Interviewer: The target is the Sporulation initiation factor Spo0A C-terminal domain-containing protein: METWHDGEKLLSDIYDLLYRLGLTANYTGFFRISYAIFLSVENPQRLALVTKWLYPEVAKHYGTTWQAVERNIRAAVTLIWNHRSPLLPELFGVPLPPKPRNAQFLAVVAGYFSLSPVA

The starting nanobody, numbered sequentially, is: QVQLVESGGGLVQAGDSLRLSCAASGRTFDIYAMGWFRQALGKEREFVAVISATGYSTYYTDSVKGRFTISRDNAKNTVYLQMNSLKPEDTAVYYCARLRRAYSGGSVPDPSNYYWGQGTQVTVSS

This is the structural model for those sequences.
Amino acid sequence: METWHDGEKLLSDIYDLLYRLGLTANYTGFFRISYAIFLSVENPQRLALVTKWLYPEVAKHYGTTWQAVERNIRAAVTLIWNHRSPLLPELFGVPLPPKPRNAQFLAVVAGYFSLSPVA
Amino acid sequence: QVQLVESGGGLVQAGDSLRLSCAASGRTFDIYAMGWFRQALGKEREFVAVISATGYSTYYTDSVKGRFTISRDNAKNTVYLQMNSLKPEDTAVYYCARLRRAYSGGSVPDPSNYYWGQGTQVTVSS
Repeated sequence: METWHDGEKLLSDIYDLLYRLGLTANYTGFFRISYAIFLSVENPQRLALVTKWLYPEVAKHYGTTWQAVERNIRAAVTLIWNHRSPLLPELFGVPLPPKPRNAQFLAVVAGYFSLSPVA
Repeated sequence: QVQLVESGGGLVQAGDSLRLSCAASGRTFDIYAMGWFRQALGKEREFVAVISATGYSTYYTDSVKGRFTISRDNAKNTVYLQMNSLKPEDTAVYYCARLRRAYSGGSVPDPSNYYWGQGTQVTVSS
């Protein structure tokens, strides 16, 4: 049971979170942002190197360019912020801050699935 | 707003096992990390274990690693602490805790980041 924390389960949980934030599989980039979050949970250091590591890895997985991945994620974050799910302030604080940059959004969401033993 | 009710404490012998439960009230239980702290008589409350919202990640204080297991059932709004190979030094009031934010932006062992239950006594005799 506890070994069920493998990549398939994590990715399914990421999909569920994004649906609750107002993003669905029919939006361009849904699977790309999902995979970006997955990779960020696996190794948070990818978030320090988004254009040199994270986005290229996502782009390779989906047969696209890292610039397209960046644009897909930015558009997804905009859709989420415009949707204003009641869940959004629970994750990002009250009052709800302005739309974050991609890396900041990804860090907050990845932290939902993982734990930080230090500040 | 959030209510946490611990159960399952009691008096046991060294080497025994005990399972604590914590029932949580309130909306959106499944987006919050949950944890357990303990406080022995005359000591400060100390971190024991934490589990992320979906259960993907756990973190334990060193003295309980390999003996204690934190788990959760989000359908039942419940978090558990399975305590095996209990020692007299595990004697304490055990507190269920919910992280104040859904995202753990602060230190996980820091008690100021949590809402608390009322506690359940665990006593381990030699």

Designer: Every structure and outcome here is a computational prediction about the interface, not a measurement.

Interviewer: The first step is Y103E in CDR3, where the binder's Tyr103 rests on target Val108 and Gly111. Would you keep it or drop it?

Designer: Drop it; predicted binding suffers. No reliable pose emerges, but a charged glutamate probably suits this nonpolar patch poorly.

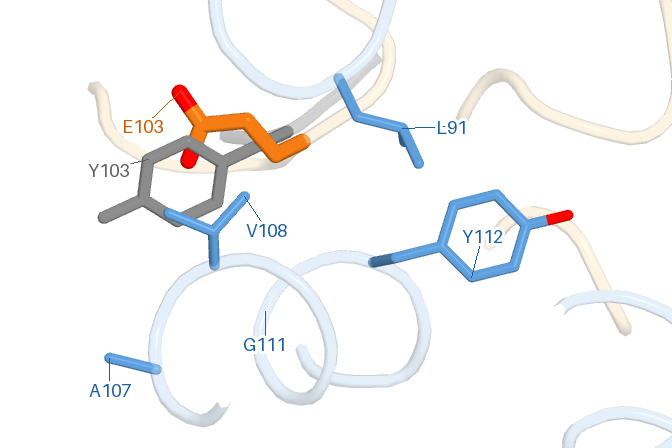
Y103E beside target Val108 and Gly111, with the old side chain gray, the new one orange and target residues blue. Here and below, any dashes link polar atoms that lie close in one sampled model; the description keeps to bonds found in a majority of the models.

Interviewer: In CDR2, Ser52 hydrogen-bonds to the target's Phe113 backbone and touches its Leu115, while the binder's Gly55 backbone bonds to target His5. Does S52K with G55E damage the interface?

Designer: Yes, binding is predicted to suffer, and the pose becomes uncertain. Lysine may be too long to replace serine there, though either mutation could be responsible.

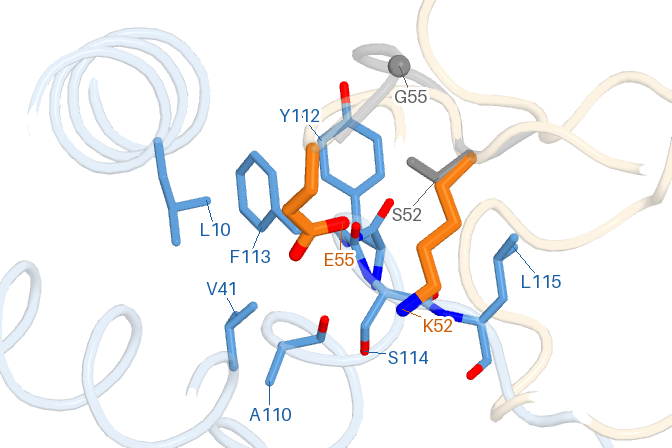
S52K and G55E, overlaid on the earlier pose, near target Leu10, Phe113 and Leu115.

Interviewer: Ile51 in CDR2 only grazes target Leu115. What would you anticipate from I51V?

Designer: Essentially no change in predicted binding, so the starting design remains the current lead. Valine grazes the same leucine. Binder Gly55 and Tyr56 lose touch with target His5, suggesting those contacts matter little.

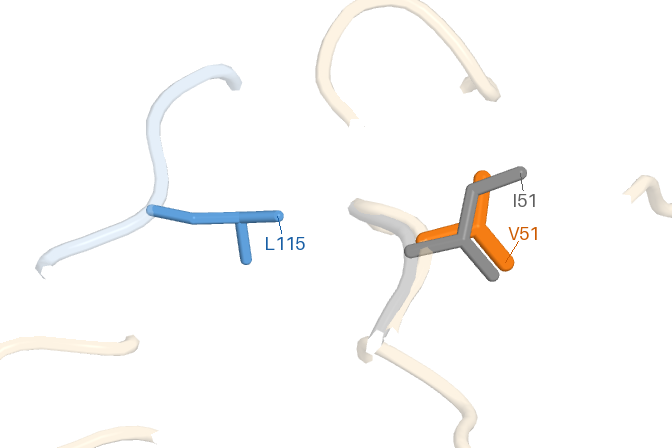
I51V near target Leu115.

Interviewer: In CDR2, Tyr56 lies against target His5, Leu10 and Val41, and binder Tyr59 against target Pro117. How does Y56V with Y59I fare against the current lead?

Designer: It fares worse in the prediction, with no dependable pose. Shorter, branched side chains may not reach the surfaces the rings cover, but I can't separate their effects.

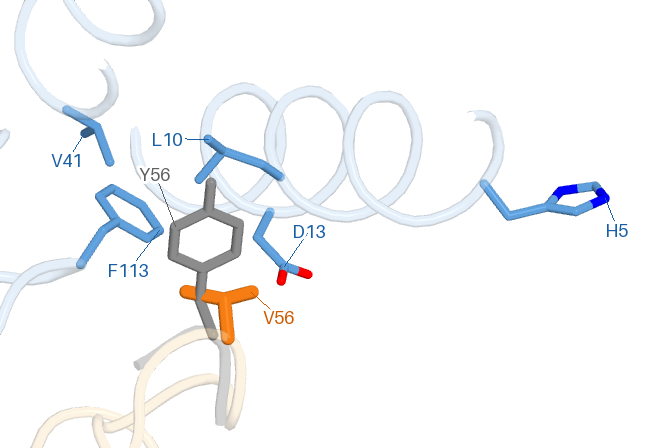
Y56V near target His5, Leu10 and Val41.

Interviewer: How would you characterise the impact of Y103H on the bound state, given that tyrosine's contacts with target Val108 and Gly111?

Designer: The modelled bound state is about as stable, so the current lead stays. Histidine keeps both contacts, and the binder's own Val108 gains one with target Leu115. A smaller ring apparently does the same job.

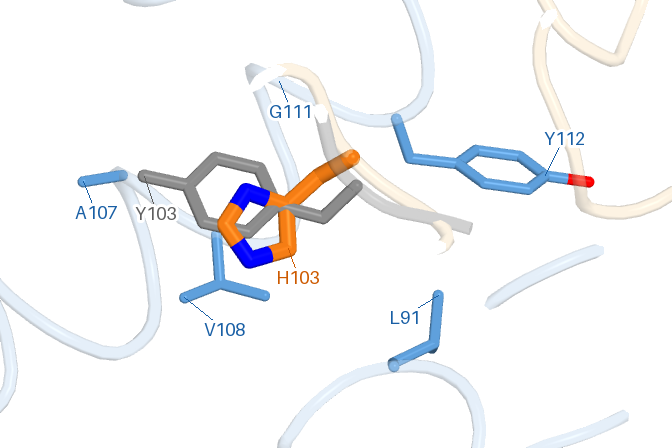
Y103H beside target Val108 and Gly111.

Interviewer: Ser57 in CDR2 hydrogen-bonds to the target's Phe113 backbone and touches its Ser114 and Leu115. Does S57G improve on the current lead?

Designer: Yes, predicted binding improves, and S57G is carried forward. Glycine bonds to that phenylalanine backbone to backbone, perhaps because its flexibility lets the chains fit closely. Binder Ala102 also reaches target Glu90, while binder Asp30 and Ile31 lose their contacts with target Tyr112, and binder Gly55 its bond to target His5.

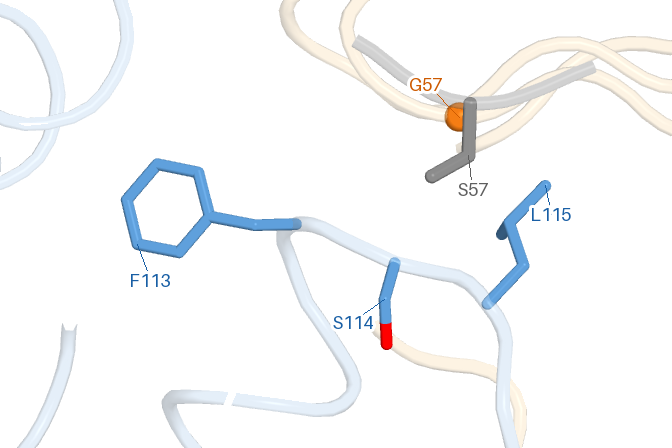
S57G alongside target Phe113, Ser114 and Leu115.

Interviewer: Binder Ser52 still meets target Phe113 and Leu115, and Gly105 in CDR3 brushes target Pro117. Would you keep S52T with G105R?

Designer: Drop it; predicted binding suffers badly, and the binder can't be placed with confidence. Threonine's extra methyl might crowd the target backbone, or arginine might disturb CDR3.

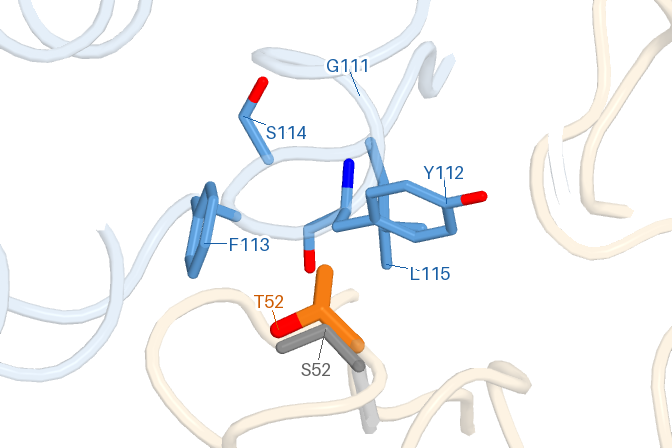
S52T near target Phe113 and Leu115.

Interviewer: Asp30 in CDR1 forms a salt bridge with target Arg20. Does D30S harm the interface?

Designer: Yes, binding is expected to suffer greatly. There is no trustworthy pose to inspect, but neutral serine cannot replace the charge pairing, which suggests the bridge is an important anchor.

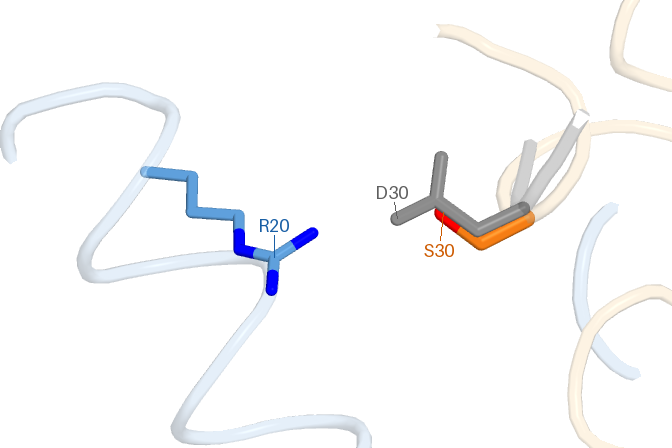
D30S beside target Arg20.

Interviewer: What would you expect from I51M, at the CDR2 isoleucine that skims target Leu115?

Designer: A predicted improvement, so it joins the current lead. Methionine itself hardly meets the target, but binder Tyr59 gains a hydrogen bond to the target's Ser114 backbone, and binder Val108 settles against target Leu115. The benefit may be indirect, through loop positioning.

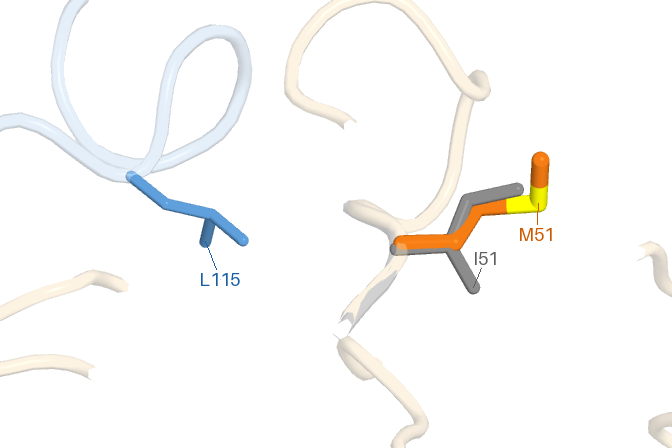
I51M near target Leu115.

Interviewer: In CDR3, Tyr103 now leans on target Val108, while binder Gly105 has no consistent partner. How does Y103S with G105I fare?

Designer: It fares better in the prediction, and both mutations are kept. Serine touches target Val108 and Tyr112 and hydrogen-bonds to both backbones, while isoleucine finds no lasting contact. A short hydroxyl side chain plausibly fits close to the backbone here, though isoleucine could contribute by shaping the loop.

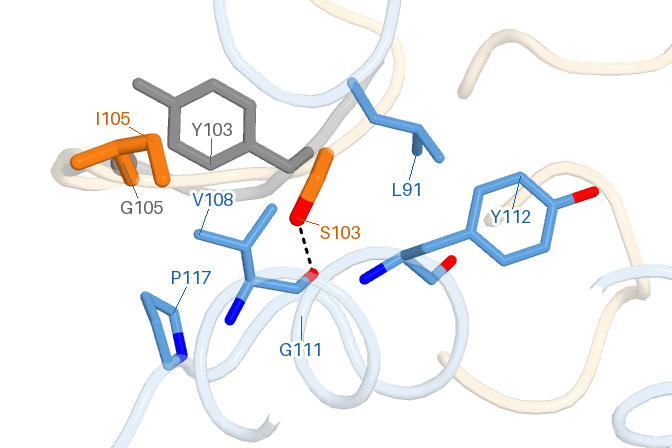
Y103S and G105I with target Val108, Tyr112 and Pro117.

Interviewer: Thr54 in CDR2 nestles against target Asp13, Tyr112 and Phe113. Ser104 in CDR3 touches target Leu115 and bonds to its backbone. How does T54S with S104N affect the bound state?

Designer: It is predicted to be destabilised, so neither is kept. Asparagine preserves the leucine contacts, and binder Arg101 gains a bond to the target's Leu91 backbone. Binder Ser54, however, retains only target Phe113, so losing threonine's methyl may be the cost.

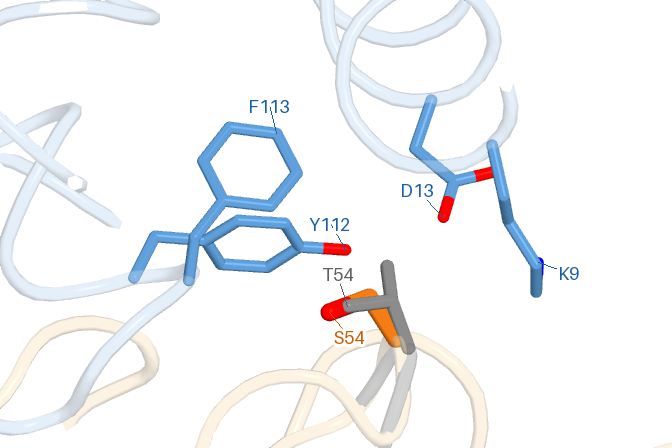
T54S beside target Asp13, Tyr112 and Phe113.

Interviewer: Ala53 in CDR2 sits on target Tyr112, and Arg101 in CDR3 lightly brushes target Glu90, Phe92 and Gly93. Does A53I with R101Y improve binding?

Designer: No, predicted binding declines sharply, leaving no convincing pose. Isoleucine may be too bulky for alanine's space, but the new tyrosine could also be at fault.

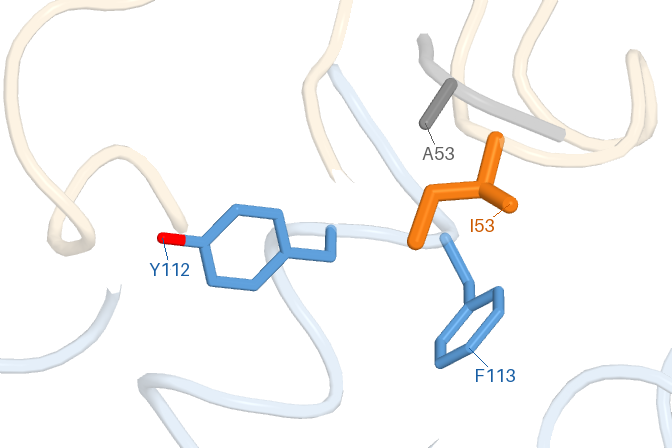
A53I near target Tyr112 and Phe113.

Interviewer: This step pairs T54S with L99V. Binder Thr54 contacts target Asp13, Tyr112 and Phe113, while Leu99 in CDR3 just reaches target Leu115. Keep or drop?

Designer: Drop it; computed binding suffers severely. Serine gains a backbone bond to target Lys9 but loses target Tyr112, and valine has no stable contact. Binder Tyr56 slips off target Phe113 and Ser114, and binder Gly57 loses its backbone bond. Both T54S variants lose the tyrosine contact, which points toward keeping threonine, although neither isolates it.

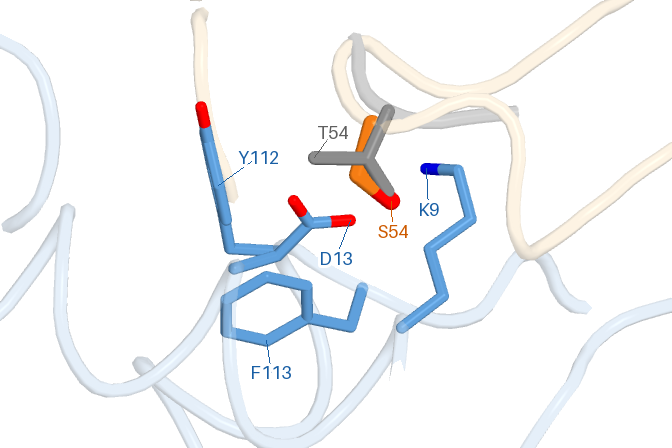
T54S with target Lys9, Asp13, Tyr112 and Phe113.

Interviewer: Binder Ser52 and Ser104 bond to the backbones of target Phe113 and Leu115, respectively, and both touch that leucine. Does S52R with S104D damage the interface?

Designer: Yes, modelled binding suffers heavily. Arginine lies along target Phe113 to Leu115 without the hydrogen bond, and aspartate holds no steady contact. The binder shifts, gaining some contacts but losing those of its Ala33 with target Leu115, its Ala53 with target Tyr112 and its Tyr56 with target Phe113. The new packing probably cannot replace the serines' bonds.

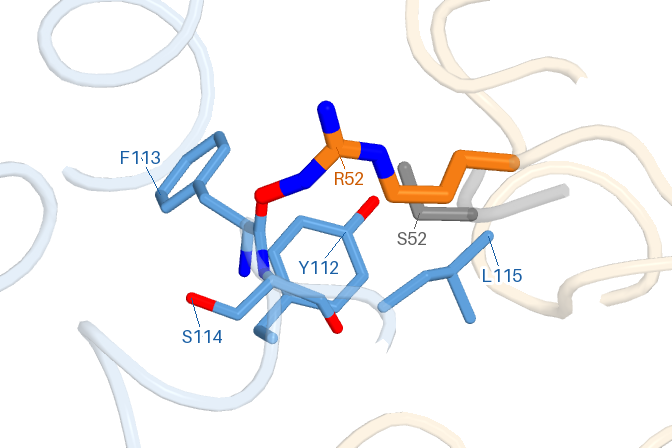
S52R alongside target Phe113, Ser114 and Leu115.

Interviewer: Tyr56 in CDR2 now spans target Leu10, Val41, Phe113 and Ser114. What do you anticipate from Y56I?

Designer: A large decline in predicted binding. Isoleucine reaches only target Lys9 and Leu10. Being hydrophobic seems insufficient without the ring's breadth, which also fits the earlier valine variant.

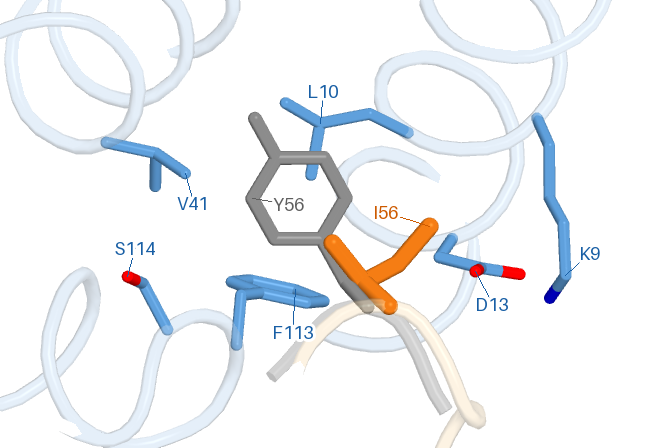
Y56I among target Lys9, Leu10, Val41, Phe113 and Ser114.

Interviewer: Gly57 in CDR2 pairs its backbone with that of target Phe113. Does G57N bind better than the current lead?

Designer: No, predicted binding falls steeply. Asparagine instead touches target Ser114 and bonds to its backbone, while binder Tyr56 loses contact with that serine. Since glycine also beats serine here, a side chain may hinder the close fit.

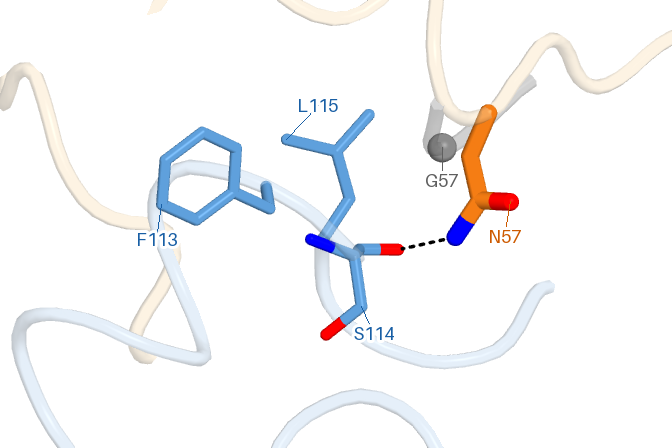
G57N beside target Phe113 and Ser114.

Interviewer: Ser103 in CDR3 contacts target Val108 and Tyr112 and bonds to their backbones. Would you keep S103R?

Designer: Drop it; predicted binding suffers. Arginine still touches target Val108 but bonds to the target's Leu91 backbone instead, and binder Ile31 regains target Tyr112. Arginine is probably too long to reproduce serine's close bonds.

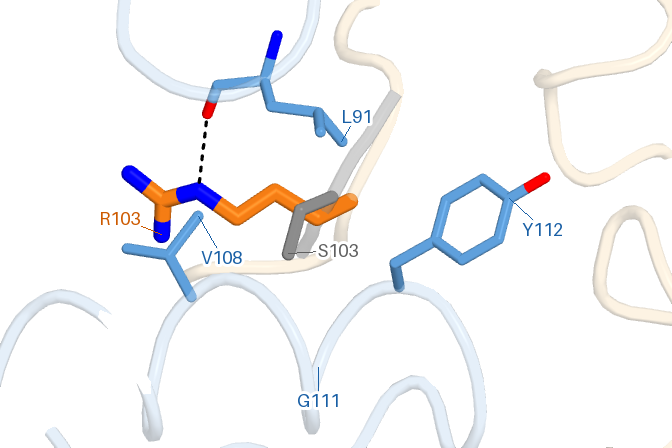
S103R near target Leu91, Val108 and Tyr112.

Interviewer: Which design comes out best overall?

Designer: The one carrying I51M, S57G, Y103S and G105I. It is predicted to bind far better than the start, with a confidently modelled interface: QVQLVESGGGLVQAGDSLRLSCAASGRTFDIYAMGWFRQALGKEREFVAVMSATGYGTYYTDSVKGRFTISRDNAKNTVYLQMNSLKPEDTAVYYCARLRRASSIGSVPDPSNYYWGQGTQVTVSS

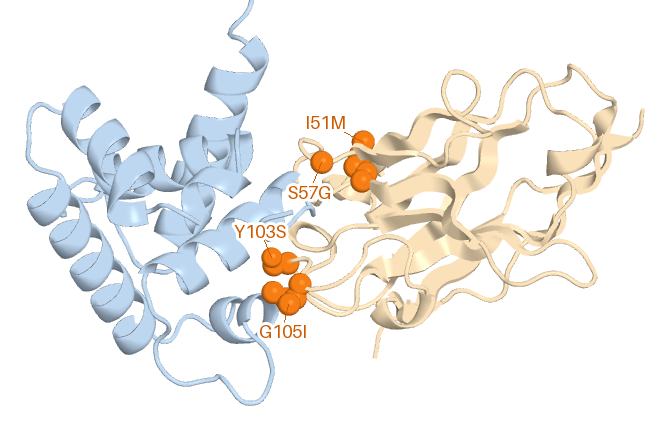
The final complex, with the target pale blue, the binder pale orange and side chains that differ from the start as orange spheres.

Interviewer: What does this target want from a binder?

Designer: The predictions favor small residues that hydrogen-bond to the target backbone at Val108 and from Tyr112 to Leu115. The binder's Ser52, Gly57, Ser103 and Ser104 do this, joined by its larger Tyr59. They also favor a negative charge at binder position 30, facing target Arg20, and a broad aromatic ring at binder position 56, across target Leu10, Val41 and Phe113. Binder Met51 seems to help indirectly.

Keeping the binder's Ala53 and Thr54 against target Tyr112 also looks preferable, though that evidence, like the evidence for its Ser52, Tyr59, Ser104 and Ile105, comes from paired mutations. In the binder, the predictions argue against removing the salt bridge, trading the Tyr56 ring for a branched side chain, or putting bulk or charge where small residues meet the target's backbone.